# Side-chain edits in a minibinder against a Hydrogenibacillus protein

The target is a copper amine oxidase N-terminal domain-containing protein from Hydrogenibacillus, possibly one domain of it: MHVMRDHAGNVKKIVVFQVGSQTYTVGGERYSMETAPFVDQNRTFVPISFAATALGVPKNNIVWDPKAKTVTITKGNQKVVIKIDARTMSVNGVNRPLDAPAKIVNGRTMVPIAQVAEALDVEYKWVPETKSVRFW

The starting design is a 73-residue minibinder: MSNDEARELLENMYRRFERFVAENRGGRATPKQRRLLDRARAILAQGRLDERRVDRLWDEMFDDAIVFTARNQ

Here is the predicted structure of the unmutated complex.
């Protein structure tokens, strides 16, 4: 399945990341990224810039603060603040645990995509057979 | 994304990155930071922006700021 319909009948493209693959798909179309998703501490990591598409977050809503060493992601009424290498994130001002910290790998900022999606009220499905995560 | 949206996205990131670089120790861009700034200016000088080139340059600036901060802890 490459697309779904929302409650208004609009076509929504499914975004798929696969562990170990530098290719991801949006509505079945193939796209490339320089760093493949990987698993660490039982969490799938995706480069945050590519995660924005899956999360439905405009890139202007992703902001780095070099003094606080935090990334802030805003979607609708949700505001998520992630400190690099920390095991907590702030969701609307309330700290929540992260199973695996956001980190820099090969010059890319990698995030545990499922926990970020949950914090932003974004639906996803993990597919163990292909080691992939799907967003709509 | 429309051309206007792509331009606004890159202009916004360019201004944020330029401000970030101005706060470097010694006030100077690294060679990589200078190349990223030069690329942004070149793209912004065009009448019609390539959305994928804008998107990729946004990513490179975003990640450079984070990586540079980590190296200078």
């Amino acid at each position: 399945m490459h697309v779904m319909r929302d409650h208004a009948g609009n076509v929504k493209k499914i975004v798929v990341f696969q562990v170990g693959s530098q290719t991801y798909t949006v509505g079945g179309e193939r796209y490339s990224m320089e760093t493949a998703p990987f698993v660490d501490q039982n969490r799938t990591f995706v480069p945050i810039s590519f995660a924005a598409t899956a999360l439905g977050v405009p890139k202007n809503n992703i902001v780095w603060d070099p003094k606080a060493k935090t990334v802030t992601i805003t979607k609708g009424n949700q505001k998520v603040v992630i400190k690099i290498d920390a095991r907590t994130m702030s969701v609307n001002g309330v700290n929540r645990p992260l199973d695996a910290p956001a980190k820099i790998v090969n010059g890319r900022t990698m995030v545990p995509i499922a926990q970020v999606a949950e914090a932003l009220d974004v639906e996803y499905k993990w597919v163990p057979e292909t080691k992939s995560v799907r967003f709509w | 994304m429309s051309n206007d949206e792509a331009r606004e996205l890159l202009e916004n990131m360019y201004r944020r990155f330029e401000r970030f670089v101005a706060e470097n120790r010694g006030g100077r861009a690294t060679p990589k930071q200078r190349r990223l700034l030069d690329r942004a200016r070149a793209i912004l000088a065009q009448g019609r922006l390539d959305e994928r080139r804008v998107d990729r340059l946004w990513d490179e600036m975003f990640d450079d700021a984070i990586v540079f901060t980590a190296r200078n802890q």

Every structure and binding outcome here is computed rather than measured.

The target site combines nonpolar side chains (I48, I62, W64, P66, V71, I104) with polar and basic ones (S49, K59, N60, K69, R108, T109). Binder helix 3 covers most of it, while helix 1 runs alongside target residues K59 to P66. Each variant is made from and compared with the reference, the best design so far, initially the starting design. Edits always name binder residues.

## 1. R16E and A65Q

Binder R16, in helix 1, hydrogen-bonds to the target I62 backbone, and A65, in helix 3, grazes target W64. The predicted effect of R16E with A65Q is reduced target engagement, and neither edit is kept.

E16 only brushes target V63 and W64, Q65 rests against W64, and binder T69 leaves target P66. Either the charge reversal or the larger polar side chain at 65 could be responsible.

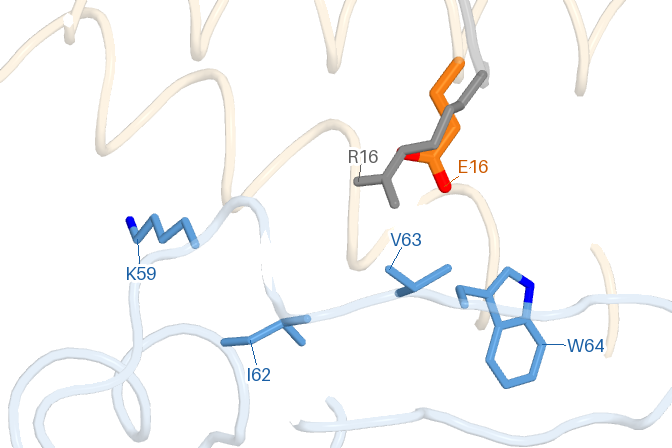
R16E near target K59, I62, V63 and W64, with the old side chain gray, the new one orange and target residues blue. Throughout, dashed lines are the polar contacts of just the one model drawn; a bond that most other predictions lack is treated as absent in the text.

## 2. W58Y and I66Q

In helix 3, W58 lies against target S49, K59 and I62, and I66 against target W64, I104 and T109. Should W58Y and I66Q be adopted, the target is expected to be held far more weakly. Both are discarded.

No reliable bound arrangement emerges. Shrinking one nonpolar contact while making another polar plausibly undermines the interface.

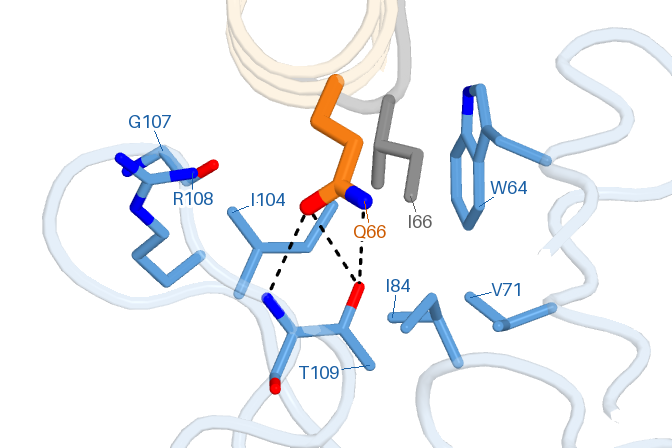
I66Q among target W64, V71, I104 and T109.

## 3. N12L and F20H

In helix 1, N12 hydrogen-bonds to target N60, and F20 covers target P66. Bearing N12L and F20H, the binder is predicted to bind much less strongly, so the reference stands.

The binder cannot be placed with confidence. Leucine's side chain cannot hydrogen-bond, and histidine offers proline a smaller, more polar ring, so either edit may loosen this helix's hold.

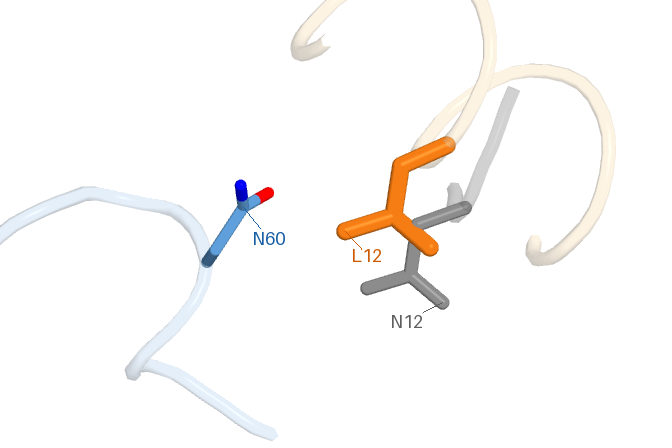
N12L beside target N60.

## 4. N12G and E23D

These helix 1 edits replace N12, the partner of target N60, and E23, which has no lasting target contact. It seems from the prediction that the variant binds less strongly than the reference, and it is dropped.

Neither new residue engages the target steadily. The missing hydrogen bond may matter, as may the poorer helix-forming tendencies of glycine and aspartate.

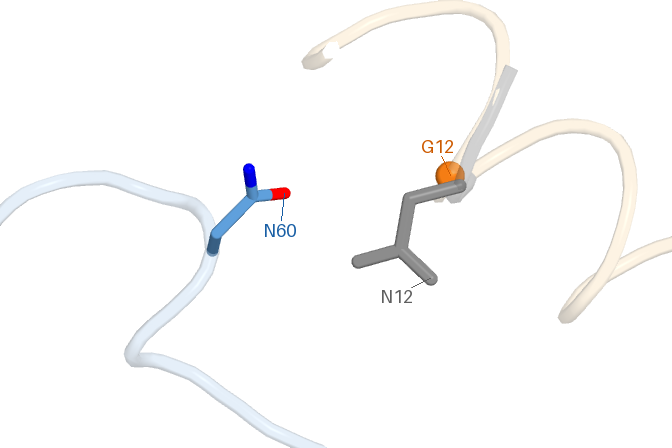
N12G beside target N60.

## 5. L9F and V67H

L9, in helix 1, touches target K59, while V67, in helix 3, sits against target I104 and G107. The computed binding call for L9F with V67H is a large loss, and both are set aside.

The bound pose is uncertain. A polar ring may suit valine's small nonpolar niche poorly, although the added bulk at position 9 could contribute.

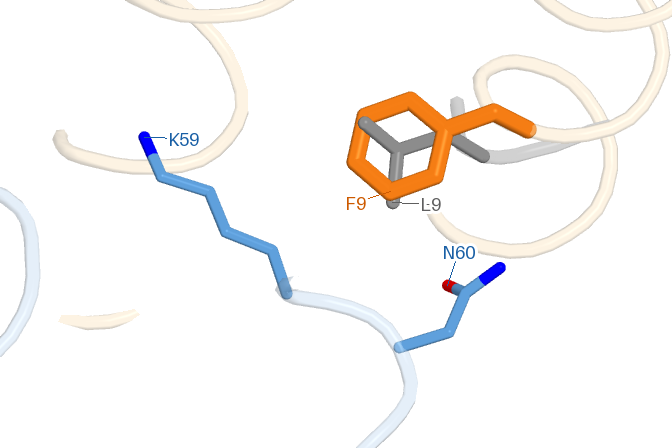
L9F near target K59 and N60.

## 6. L9F

Here L9, which leans on target K59, changes alone. For modelled binding, L9F is detrimental, and leucine stays.

F9 reaches both target K59 and N60, but binder R16 loses its hydrogen bond to target I62. The ring may shift how helix 1 sits. The milder loss than in variant 5 suggests that V67H adds harm there.

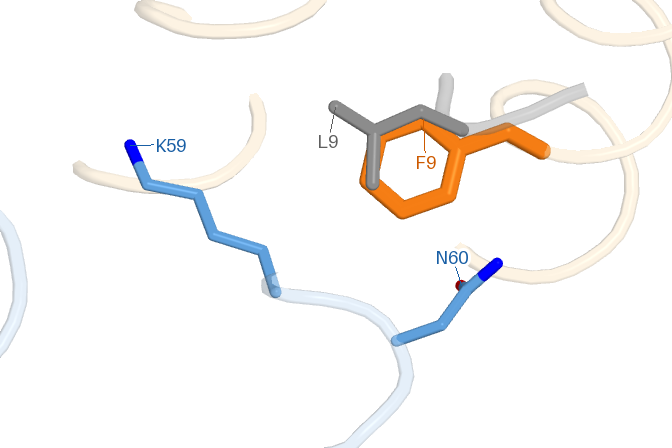
The single edit L9F beside target K59 and N60.

## 7. D55P and I66T

In helix 3, D55 forms a salt bridge with target K59, and I66 meets target W64, I104 and T109. The predicted effect of D55P with I66T is sharply reduced engagement, and the reference is unchanged.

P55 hardly reaches target K59. T66 retains target W64 and hydrogen-bonds to T109, but loses I104. Binder D63 loses its hydrogen bonds to target T109, while packing shifts elsewhere. Proline may distort the helix, and threonine may be too polar for its surroundings.

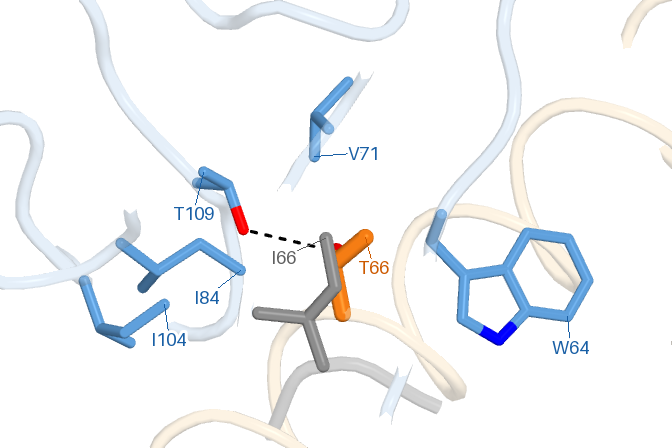
I66T among target W64, V71, I104 and T109.

## 8. R16N and R52E

R16 bonds to the target I62 backbone, whereas R52, in helix 3, only skims target Y31. Should R16N and R52E be adopted, the target is predicted to be held about equally tightly. Neither is carried forward.

Both new residues lack stable target contacts, and binder L9 gains contact with target N60. The R16 hydrogen bond thus appears dispensable, at least in this combination.

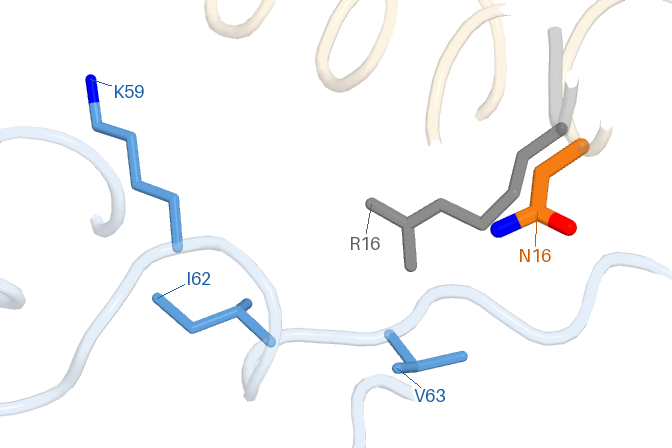
R16N near target K59, I62 and V63.

## 9. W58E and D59H

Binder W58 contacts target S49, K59 and I62. Its helix 3 neighbor D59 touches target S49 and pairs with the charge of target K59. Bearing W58E and D59H, the binder is expected to bind far less strongly, and the pair is rejected.

No dependable complex is obtained. Removing a broad aromatic surface and a salt-bridging carboxylate together probably strips away much of the grip around target K59.

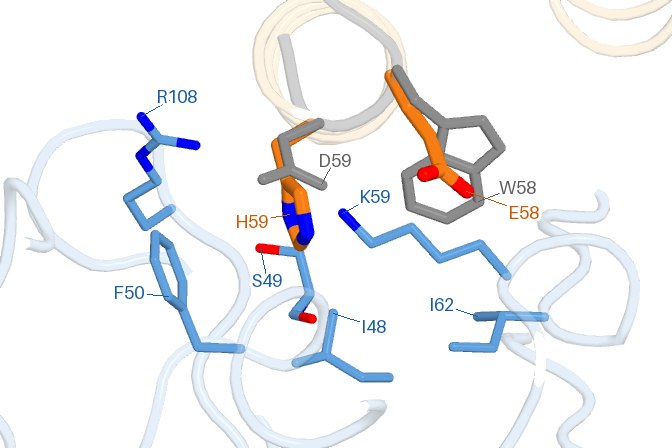
W58E and D59H, laid onto the reference pose, near target S49, K59, I62 and R108.

## 10. F68W

F68 lies in helix 3 without persistent target contact. It seems that the F68W variant, as modelled, binds less strongly than the reference, so phenylalanine remains.

W68 makes no steady contact either, and the interface does not explain the result.

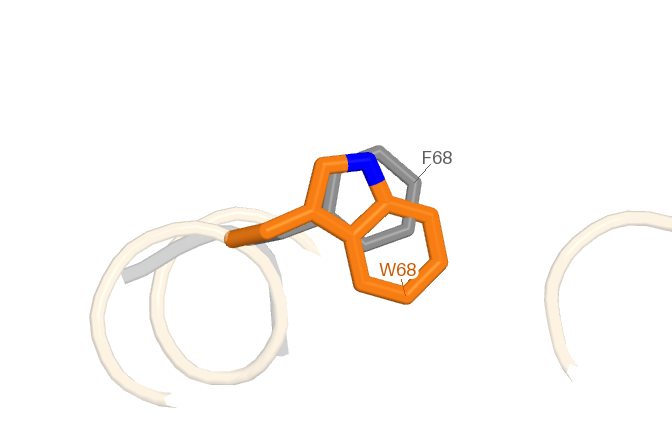
F68W, with no target residue close enough to be drawn.

## 11. A29P and V67I

A29 occupies a binder loop with no regular target contact, and V67 touches target I104 and G107. The predicted binding call for A29P with V67I is a loss, and neither is retained.

I67 keeps the same partners, and the binder A65 backbone gains a hydrogen bond to target W64. These contacts do not account for the loss; crowding at 67 or strain in the loop might.

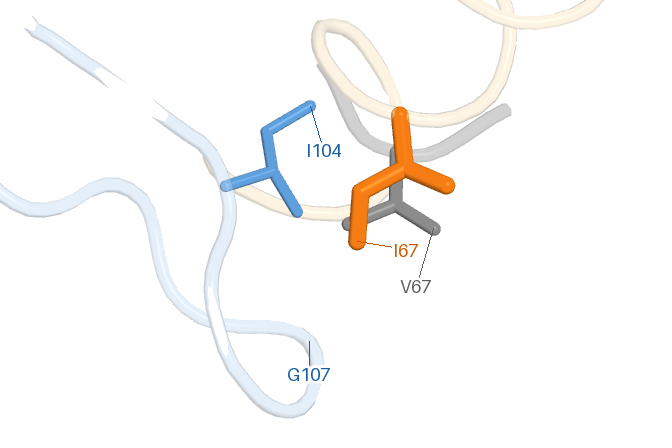
V67I beside target I104 and G107.

## 12. D55E and I66Y

D55 pairs with target K59, and I66 nestles among target W64, I104 and T109. For computed binding, D55E with I66Y is strongly detrimental, and the reference stays.

E55 touches target K59 without the salt bridge. Y66 trades target W64 and I104 for V71 and I84, and hydrogen-bonds to T109. Binder R16, D59 and D63 all lose interactions. Tyrosine may be too bulky for the helix to seat properly, though D55E could share the cost.

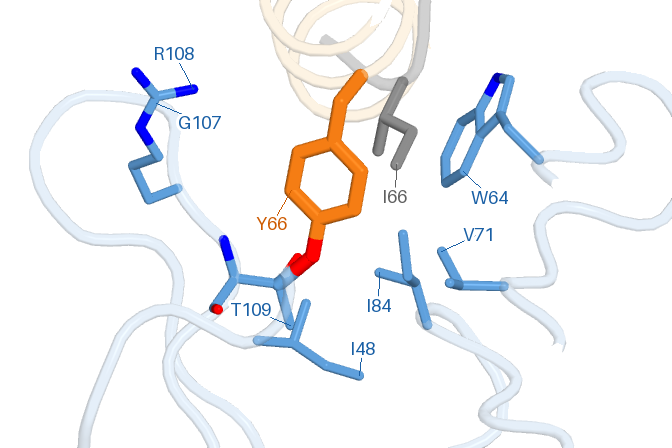
I66Y among target W64, V71, I84 and T109.

## 13. I66V

This edit trims one carbon from I66, the neighbor of target W64, I104 and T109. The predicted effect of I66V is improved engagement, and this variant becomes the reference.

V66 keeps target W64 and I104, while binder F62 takes up the contact with target T109. Binder T69 and the A65 backbone now hydrogen-bond to target W64. A smaller, still nonpolar side chain probably lets helix 3 settle more snugly.

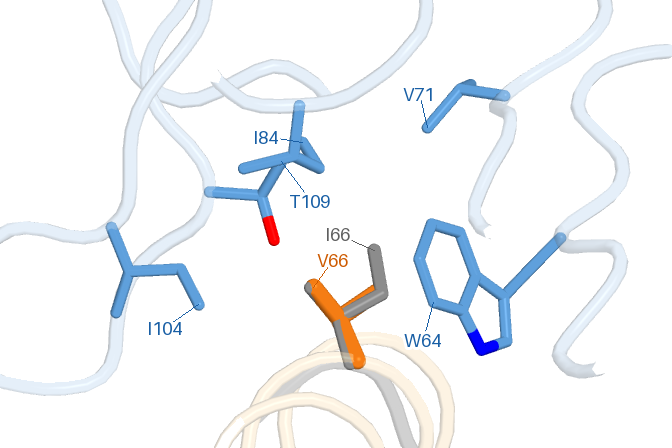
I66V among target W64, V71, I104 and T109.

## 14. W58Y

In the new reference, W58 presses against target K59 and I62. Should W58Y be adopted, the target is expected to be held much more weakly. Tryptophan is kept.

Y58 touches target K59 and bonds to its backbone, but loses I62. Binder L9 leaves target K59, binder D59 loses its bond to target S49, and binder R16 switches from target I62 to N60. The new hydrogen bonds apparently cannot replace tryptophan's larger surface, which may also help explain variant 2.

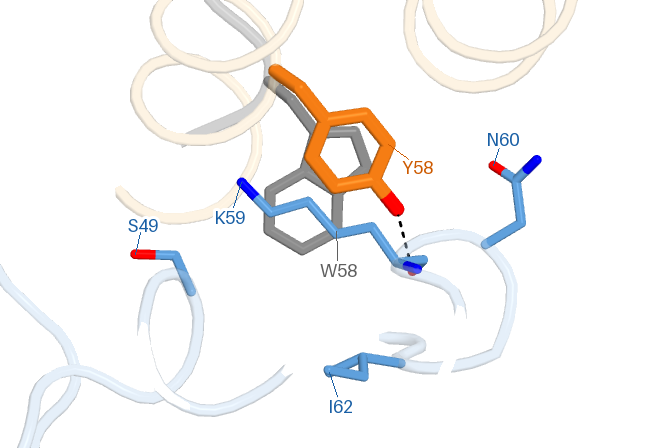
W58Y near target S49, K59, N60 and I62.

## 15. A65M and A70L

Late in helix 3, the A65 backbone bonds to target W64, and A70 scarcely reaches target I104. Bearing A65M and A70L, the binder is predicted to bind more strongly, and both edits join I66V in the reference.

M65 preserves the backbone bond, while L70 spreads across target K69, I84 and I104. Binder R16 also engages target N60. Leucine's added nonpolar coverage is a plausible cause, but neither edit is tested alone.

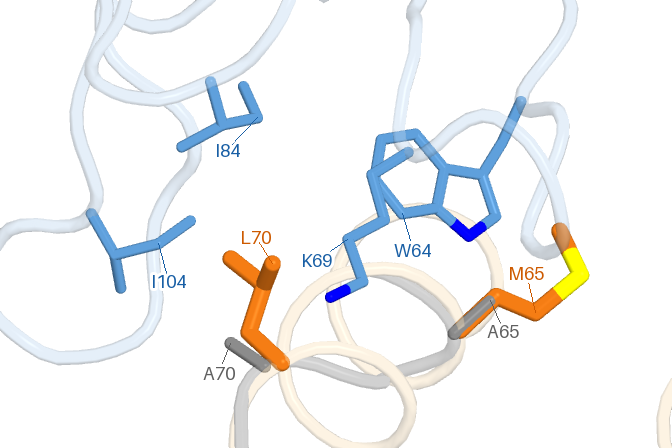
A65M and A70L near target W64, K69, I84 and I104.

## 16. D55N

Binder D55 holds target K59 through a salt bridge and a backbone hydrogen bond. It seems from the prediction that the D55N variant binds about as strongly as the reference, which keeps aspartate.

N55 hydrogen-bonds to target K59, suggesting that a neutral polar group of similar size can stand in for the charge.

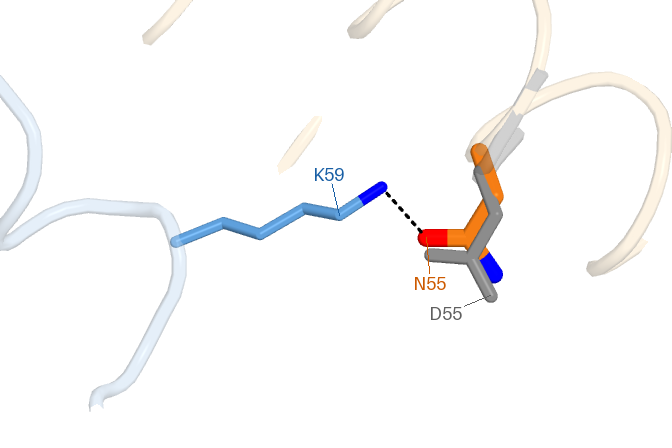
D55N beside target K59.

## The final design and the target's preferences

The best design is variant 15, carrying A65M, I66V and A70L, with predicted binding far better than at the start and a confidently modelled interface: MSNDEARELLENMYRRFERFVAENRGGRATPKQRRLLDRARAILAQGRLDERRVDRLWDEMFDDMVVFTLRNQ

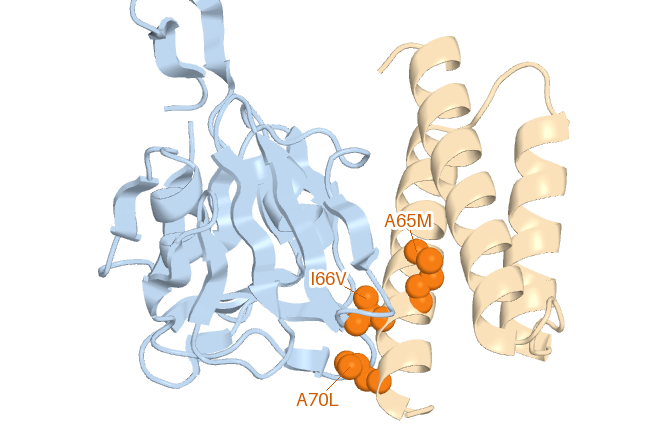
The final complex, with the target pale blue, the binder pale orange and side chains differing from the start as orange spheres.

The predictions favor a closely fitted nonpolar face on binder helix 3: tryptophan at 58 against target K59 and I62, and compact valines at 66 and 67 around target I104. Leucine at 70, introduced with methionine at 65, extends this face to target I84. Binder F62, D63 and T69 supply aromatic packing, a salt bridge and hydrogen bonds, though none is varied.

Around target K59, the predictions favor retaining binder D59 and L9, with aspartate or asparagine at 55. Binder N12 and F20 appear worth keeping, on the evidence of paired edits only, whereas R16 seems replaceable by asparagine.

They disfavor tyrosine at 58, phenylalanine at 9 and tryptophan at 68. Paired edits also caution against polar or bulky residues at 66 and 67, and against proline or glycine at helical contact positions.